# Variants of a minibinder against an EthD domain-containing protein

The target is a bacterial EthD domain-containing protein.

Target sequence: MRLTLLKRMLLLLLFAAWQQAQAQNNPASKDYLTIENYYKVKWGFAGEFIDLWKANHYPLLKKAMEKGDIIRVTTEVPMLHAGEDTRWDFRVTIVFKSAVQAFDANLTRPYKKQLYPDTAKLRKDEQHRFELLISHWDVLTDKIDLND

Starting binder sequence: SARPLTPLERKLNKFAAKVAVQLQQEFGAGGDPVEMLRLFKEYLRELVAASGDAEVQALLDEKDAADDDEDDEDNEFYWA

Modelled complex:
Amino acid sequence: MRLTLLKRMLLLLLFAAWQQAQAQNNPASKDYLTIENYYKVKWGFAGEFIDLWKANHYPLLKKAMEKGDIIRVTTEVPMLHAGEDTRWDFRVTIVFKSAVQAFDANLTRPYKKQLYPDTAKLRKDEQHRFELLISHWDVLTDKIDLND
Amino acid sequence: SARPLTPLERKLNKFAAKVAVQLQQEFGAGGDPVEMLRLFKEYLRELVAASGDAEVQALLDEKDAADDDEDDEDNEFYWA
Repeated sequence: MRLTLLKRMLLLLLFAAWQQAQAQNNPASKDYLTIENYYKVKWGFAGEFIDLWKANHYPLLKKAMEKGDIIRVTTEVPMLHAGEDTRWDFRVTIVFKSAVQAFDANLTRPYKKQLYPDTAKLRKDEQHRFELLISHWDVLTDKIDLND
Repeated sequence: SARPLTPLERKLNKFAAKVAVQLQQEFGAGGDPVEMLRLFKEYLRELVAASGDAEVQALLDEKDAADDDEDDEDNEFYWA
């Protein structure tokens, strides 16, 4: 009992040191490539588009994240309406391990048969998802260092 | 959590990152993903060949051979 507090303090110090070492010595982040994917959807269909994306596309990205080929996936919707010329309805930001992974067309191919054995159904559902789009575009982003 | 690239993979990635920037400049937002993949492979091969780095060239050839041996009928970019 008396050594429990000391053990907890030592574990916290070791954990903090480990976290700081990971932050200071993570050179892999310099290789990351970030792509923002924008989707402009037909009026009234954004919810259906997002549902199909979550059902039929995100699980493939999740597998790639579990393998480490994709570092992070985030999704956003606008809180306010925009004029038609500037409107988008769904944005996906993908951080890849590197540009090699970002442009590997087979990045998720091993998972497609595993997750979607009914390939005709997947193809039909994905064809429908794209039919809901007005337009789709992708933006490569790079970070600007604000502190030098 | 992703493992770091090996030194050889990092060399290849430096070329790949330059190609990615070039494609963004040529197509802006909204390039055709299939055409961009084809051009990415073409430009990357050109840069690596110009570098004269035999080890990077061999790594690229290995990756390209793997792609060519597969049926790409269902191939879709994850960012499409």

All structures and effects on binding are computed predictions, and none has been measured.

## Y to A at position 78

The binder's loop residue Y78 rests against target L61, F96, A102 and L107 and hydrogen-bonds to the backbone of Q101 and A102. Mutation to alanine leaves predicted affinity about the same, and the starting design is retained. A78 keeps a backbone hydrogen bond to target H57 and contact with F96, suggesting that the ring is dispensable.

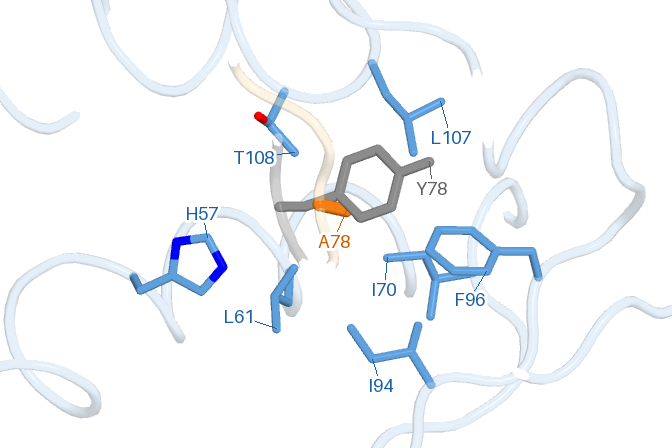
Y to A at position 78, with the old side chain gray, the new one orange, and target residues including H57, L61 and F96 blue. These views use one predicted model apiece and draw its polar contacts as dashes; a bond that most other predictions lack is treated as absent in the text.

## R to N at position 10 and Q to R at position 24

In the binder's first helix, R10 forms a salt bridge with target D31, while Q24 touches target L140 and hydrogen-bonds to its backbone. With both mutations, predicted binding weakens greatly, and the pair is dropped. The variant cannot be placed reliably on the target. Losing either polar interaction could be responsible.

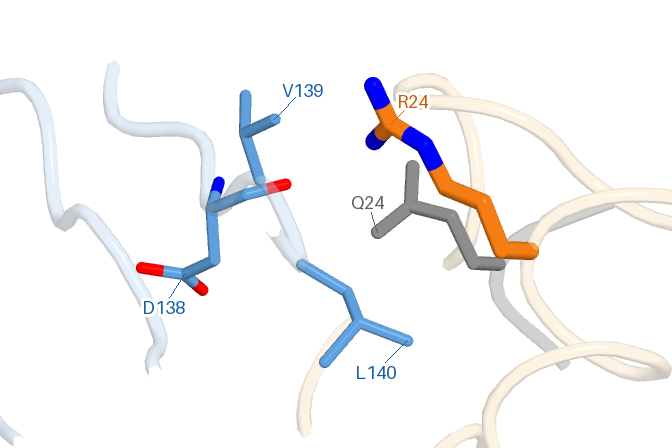
Q to R at position 24, overlaid on the earlier pose beside target D138, V139 and L140.

## A to G at position 29

The binder's A29 lies in a loop against target W137. Following mutation to glycine, the binder is predicted to bind more strongly and becomes the best design so far. G29 makes a backbone-to-backbone hydrogen bond with target D138, probably because glycine's flexibility lets the loop approach that strand.

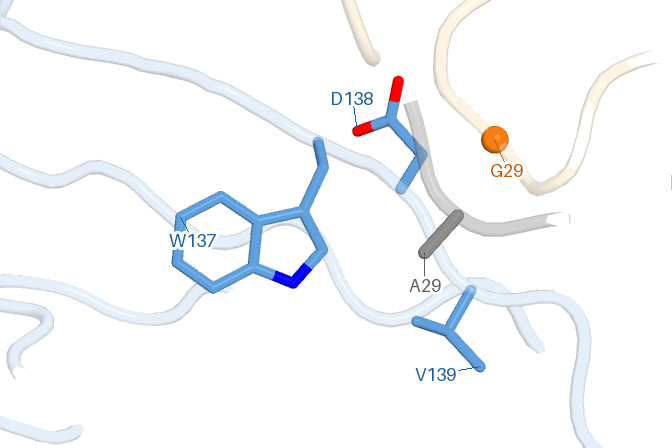
A to G at position 29, beside target W137, D138 and V139.

## D to Y at position 67

In the binder's third helix, D67 hydrogen-bonds to target N106 and sits near the similarly charged D104. Tyrosine renders the binder far less potent in predicted binding and is rejected. No dependable model of the complex emerges, but a bulky ring may fit poorly at this polar site.

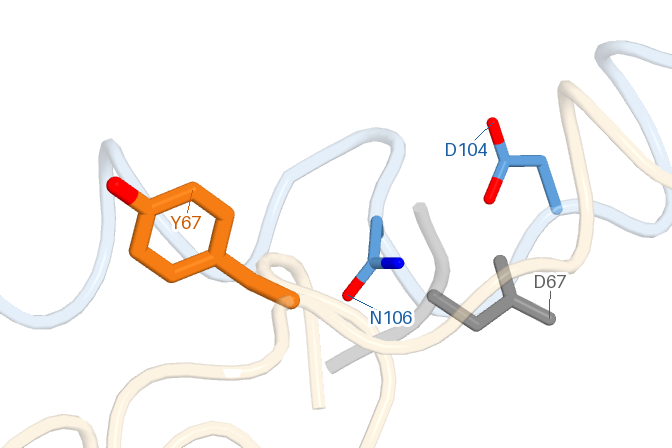
D to Y at position 67, overlaid on the earlier pose beside target D104 and N106.

## G to H at position 28 and Y to F at position 78

The binder's loop residue G28 grazes target D138, while its Y78 lies among target L61, F96, A102, L107 and T108. The two mutations sharply weaken predicted affinity and are discarded. The binding geometry is uncertain. Since alanine is tolerated at position 78, lost flexibility at position 28 is a plausible cause, though it is not tested alone.

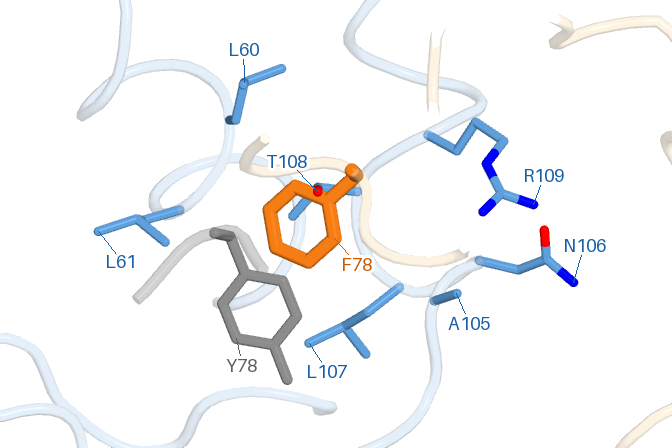
Y to F at position 78, overlaid on the earlier pose near target L61, L107 and T108.

## A to V at position 17

In the binder's first helix, A17 makes only marginal contact with target A99. With valine, predicted binding improves, giving a new best design so far. V17 also only brushes A99, and small contact shifts elsewhere do not clearly explain the gain.

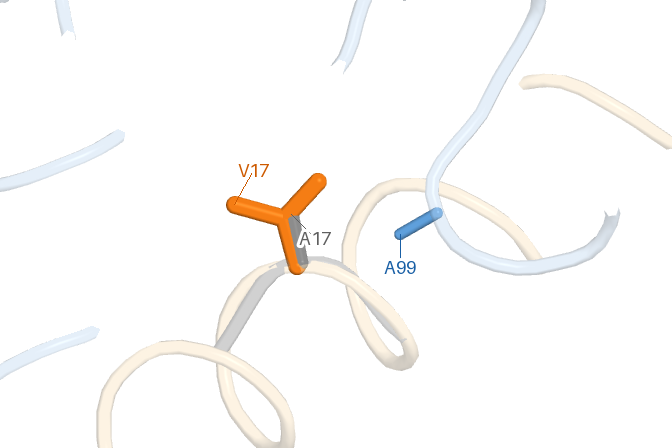
A to V at position 17 near target A99, with the old binder overlaid on the new pose.

## F to P at position 77 and Y to A at position 78

In the binder's terminal loop, F77 has no stable target contact, whereas Y78 touches target F96, A102, L107 and T108. Following both mutations, the binder is expected to bind more strongly, and both are carried forward. P77 also lacks a steady partner, A78 retains target H57 and F96, and the binder's W79 regains contact with target I35. Proline may usefully stiffen the loop, although its contribution is not isolated.

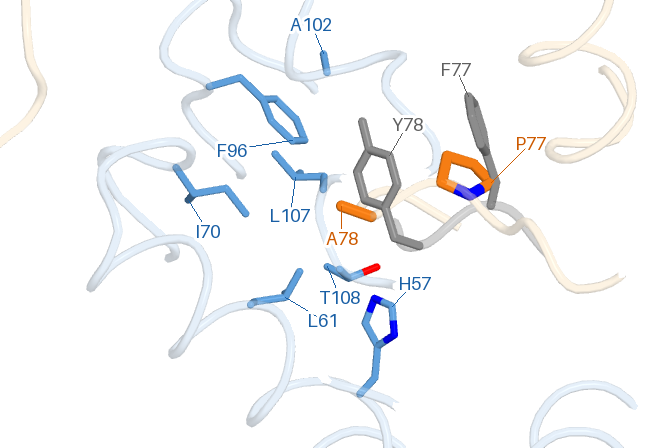
F to P at position 77 and Y to A at position 78, near target H57, F96 and L107.

## L to G at position 5

The binder's loop residue L5 nestles against target D31, K97 and S98. Glycine makes the binder much less potent in modelled binding, so leucine stays. G5 scarcely reaches D31, and binder A2 and R3 lose their respective interactions with target G68 and K97. Leucine therefore seems to anchor the whole N-terminal segment.

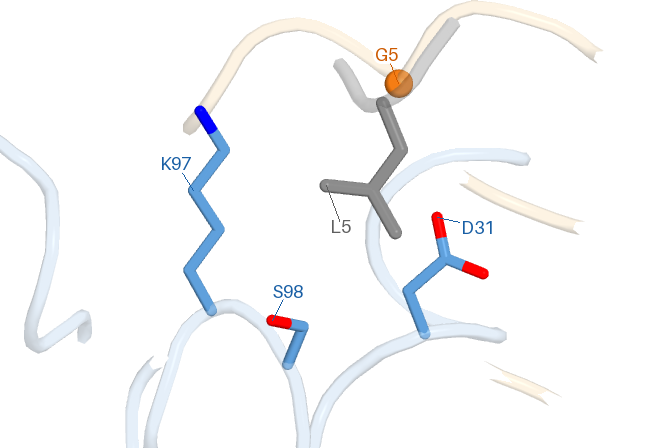
L to G at position 5, beside target D31, K97 and S98.

## V to P at position 17

The binder's V17 lightly touches target A99. Proline here greatly lowers predicted affinity and is not kept. P17 sits more firmly against A99, but amid several rearrangements binder R10 loses its salt bridge to target D31 and binder L12 leaves target V100. Lacking a backbone amide hydrogen, proline probably distorts the first helix.

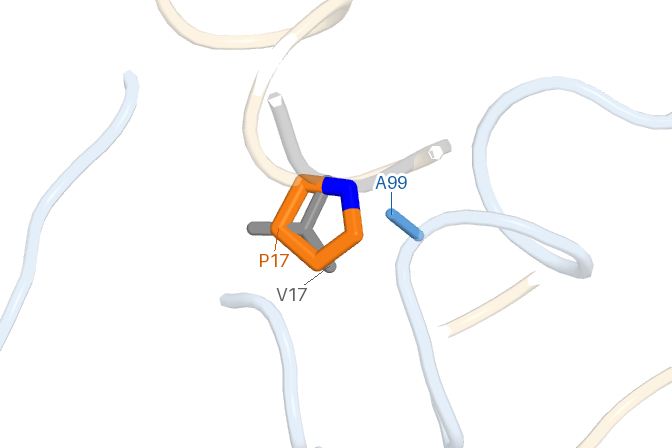
V to P at position 17 near target A99, with the old binder overlaid on the new pose.

## L to D at position 23

L23, in the binder's first helix, just reaches target F103. With aspartate, predicted binding weakens, and leucine is retained. D23 finds no lasting target contact, and binder N13 loses a hydrogen bond to the backbone of target D31. A charge is probably unwelcome beside the aromatic ring, and aspartate also supports helices poorly.

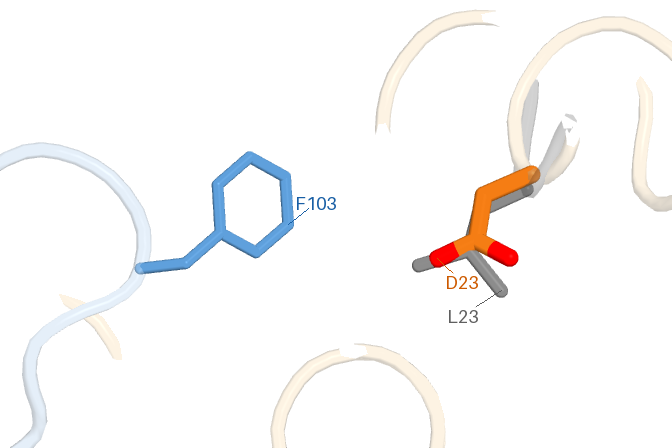
L to D at position 23, near target F103.

## N to Y at position 13 and D to E at position 67

The binder's N13 touches target S98 and hydrogen-bonds to the backbone of D31 and A99, while binder D67 bonds to target N106. Following both mutations, the binder is predicted to bind far more weakly, and neither is kept. Its placement is unreliable. Tyrosine probably cannot reproduce the small amide's hydrogen bonds, but the longer acid may also contribute.

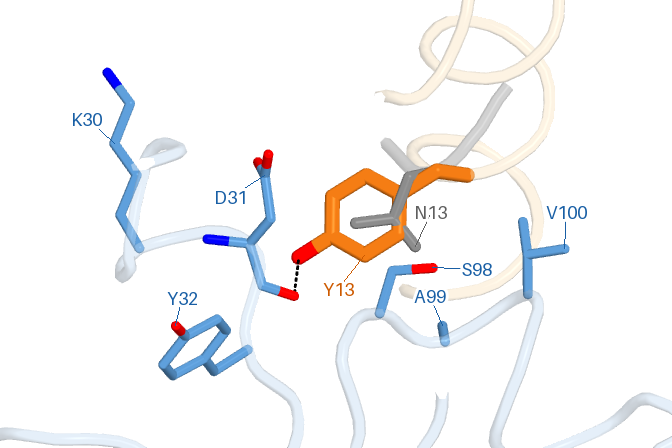
N to Y at position 13, near target D31, S98 and A99.

## A to G at position 2

Near the binder's N terminus, A2 contacts target G68. Glycine leaves its predicted binding potency essentially unchanged and is not adopted. G2 forms a main-chain hydrogen bond with target K67, and binder S1 gains one to target K97, perhaps compensating for the lost methyl group.

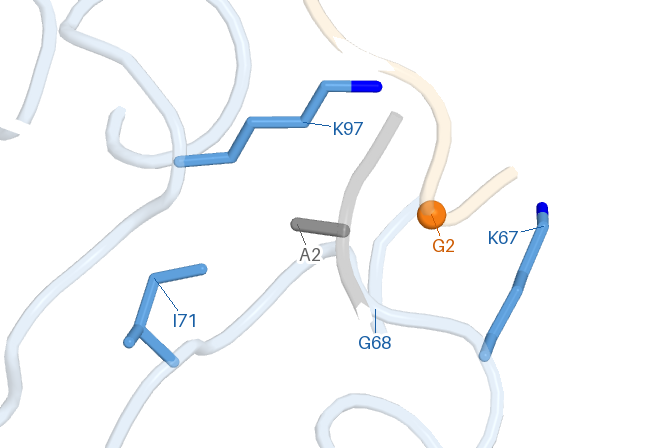
A to G at position 2, near target K67, G68 and K97.

## A to M at position 20

A20 faces target F103 from the binder's first helix. Mutation to methionine severely weakens predicted affinity, so alanine remains. M20 reaches target L33, A99, F103 and L140, yet binder N13 exchanges its hydrogen bond to target D31 for one to V100. The added bulk may push the helix out of its preferred position.

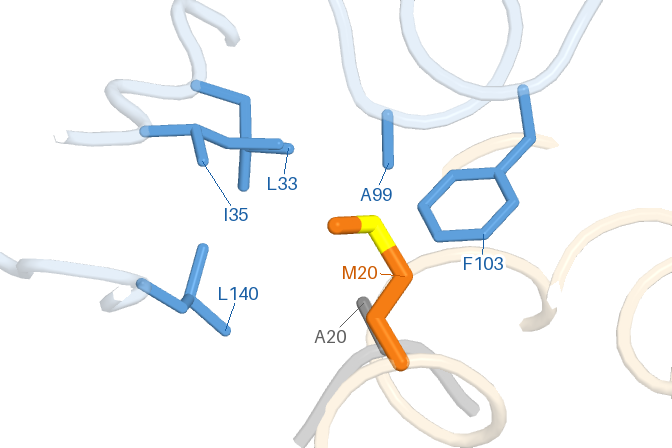
A to M at position 20, among target L33, A99, F103 and L140.

## L to M at position 5 and A to Y at position 78

The binder's L5 contacts target D31, K97 and S98, and its A78 meets target H57 and F96. With both mutations, computed binding weakens markedly, and the variant is set aside. M5 loses K97, while Y78 adds target I35, I94 and L107 as binder W79 loses I35. Either a looser N-terminal anchor or competition between the neighbouring rings could explain the decline.

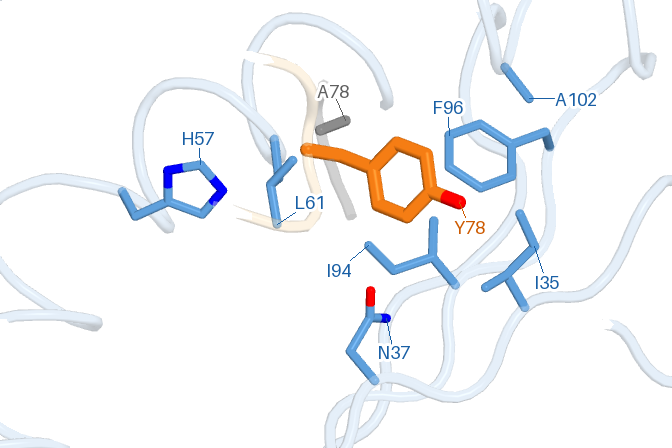
A to Y at position 78, near target I35, H57, I94 and F96.

## D to T at position 71

The binder's loop residue D71 only skims target R109. Following mutation to threonine, the binder is predicted to bind about as strongly as before, and the best design so far stands. T71 has no persistent target contact, consistent with a peripheral position.

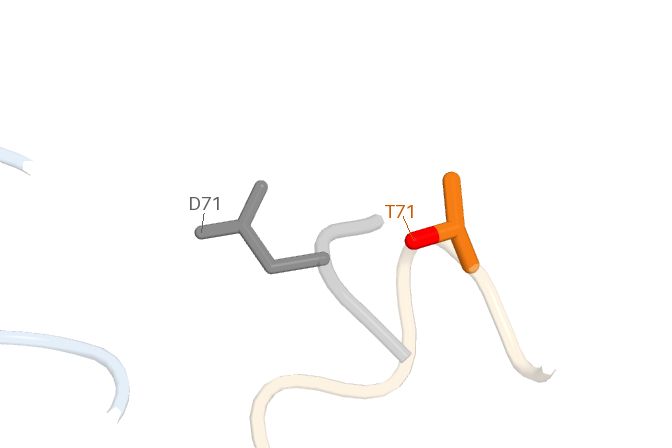
D to T at position 71, with the old binder overlaid on the new pose and no target residue near enough to draw.

## A to S at position 20 and A to M at position 78

The binder's A20 lies against target F103, and its A78 against target F96. Together the mutations reduce predicted binding potency, so both alanines stay. S20 still meets F103, and M78 extends to target L61, L107 and T108. A hydroxyl beside the nonpolar ring may be costly, but its effect cannot be separated from that of methionine.

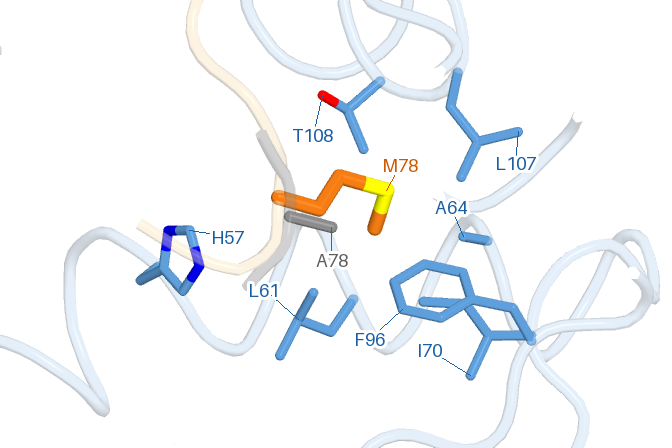
A to M at position 78, near target L61, F96, L107 and T108.

## D to N at position 67 and E to S at position 76

The binder's D67 bonds to target N106 near D104, and its loop residue E76 lightly contacts target F130. These mutations leave predicted affinity roughly as it is and are not carried forward. N67 hydrogen-bonds to both D104 and N106, while S76 has no steady partner. Repulsion from D104 may be minor, or the two mutations may offset each other.

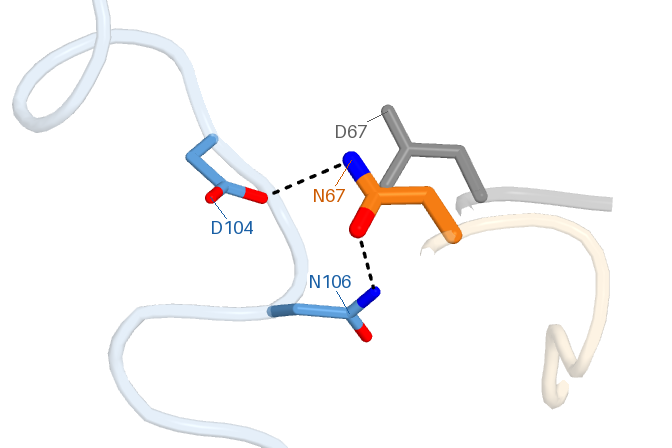
D to N at position 67, beside target D104 and N106.

## The final design and what the target favors

The best design overall combines A to V at position 17, A to G at position 29, F to P at position 77 and Y to A at position 78. It is predicted to bind far better than the starting design.

Final sequence: SARPLTPLERKLNKFAVKVAVQLQQEFGGGGDPVEMLRLFKEYLRELVAASGDAEVQALLDEKDAADDDEDDEDNEPAWA

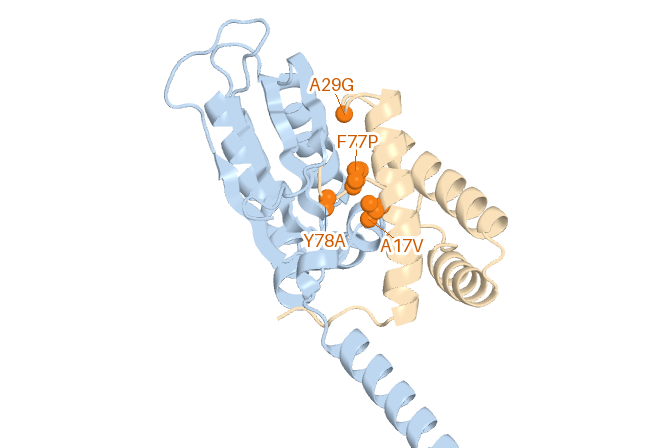
The final complex, with the target pale blue, the binder pale orange and side chains that differ from the start as orange spheres.

The predictions favor a binder whose first helix lies closely along target S98, A99, V100 and F103. This calls for nonpolar L12 and A16, valine at position 17, a small alanine at position 20 and leucine at position 23, with binder L37 and F40 also covering F103. Binder L5 appears to anchor the N terminus. Polar contacts come from binder R10 and N13 near target D31, binder Q24 at target L140, and a compact polar residue at position 67 facing target N106.

In the binder's loops, the predictions favor glycine at position 29, and possibly 28, beside target D138. They also favor P77 with A78, which accompany the fit of W79 against target I35, F96 and F103. They disfavor proline at position 17, bulk at position 20, an acid at position 23, tyrosine at position 67 and removal of the side chain at position 5. At positions 20 and 78, larger side chains touch more of the target without improving predicted binding in any variant tried.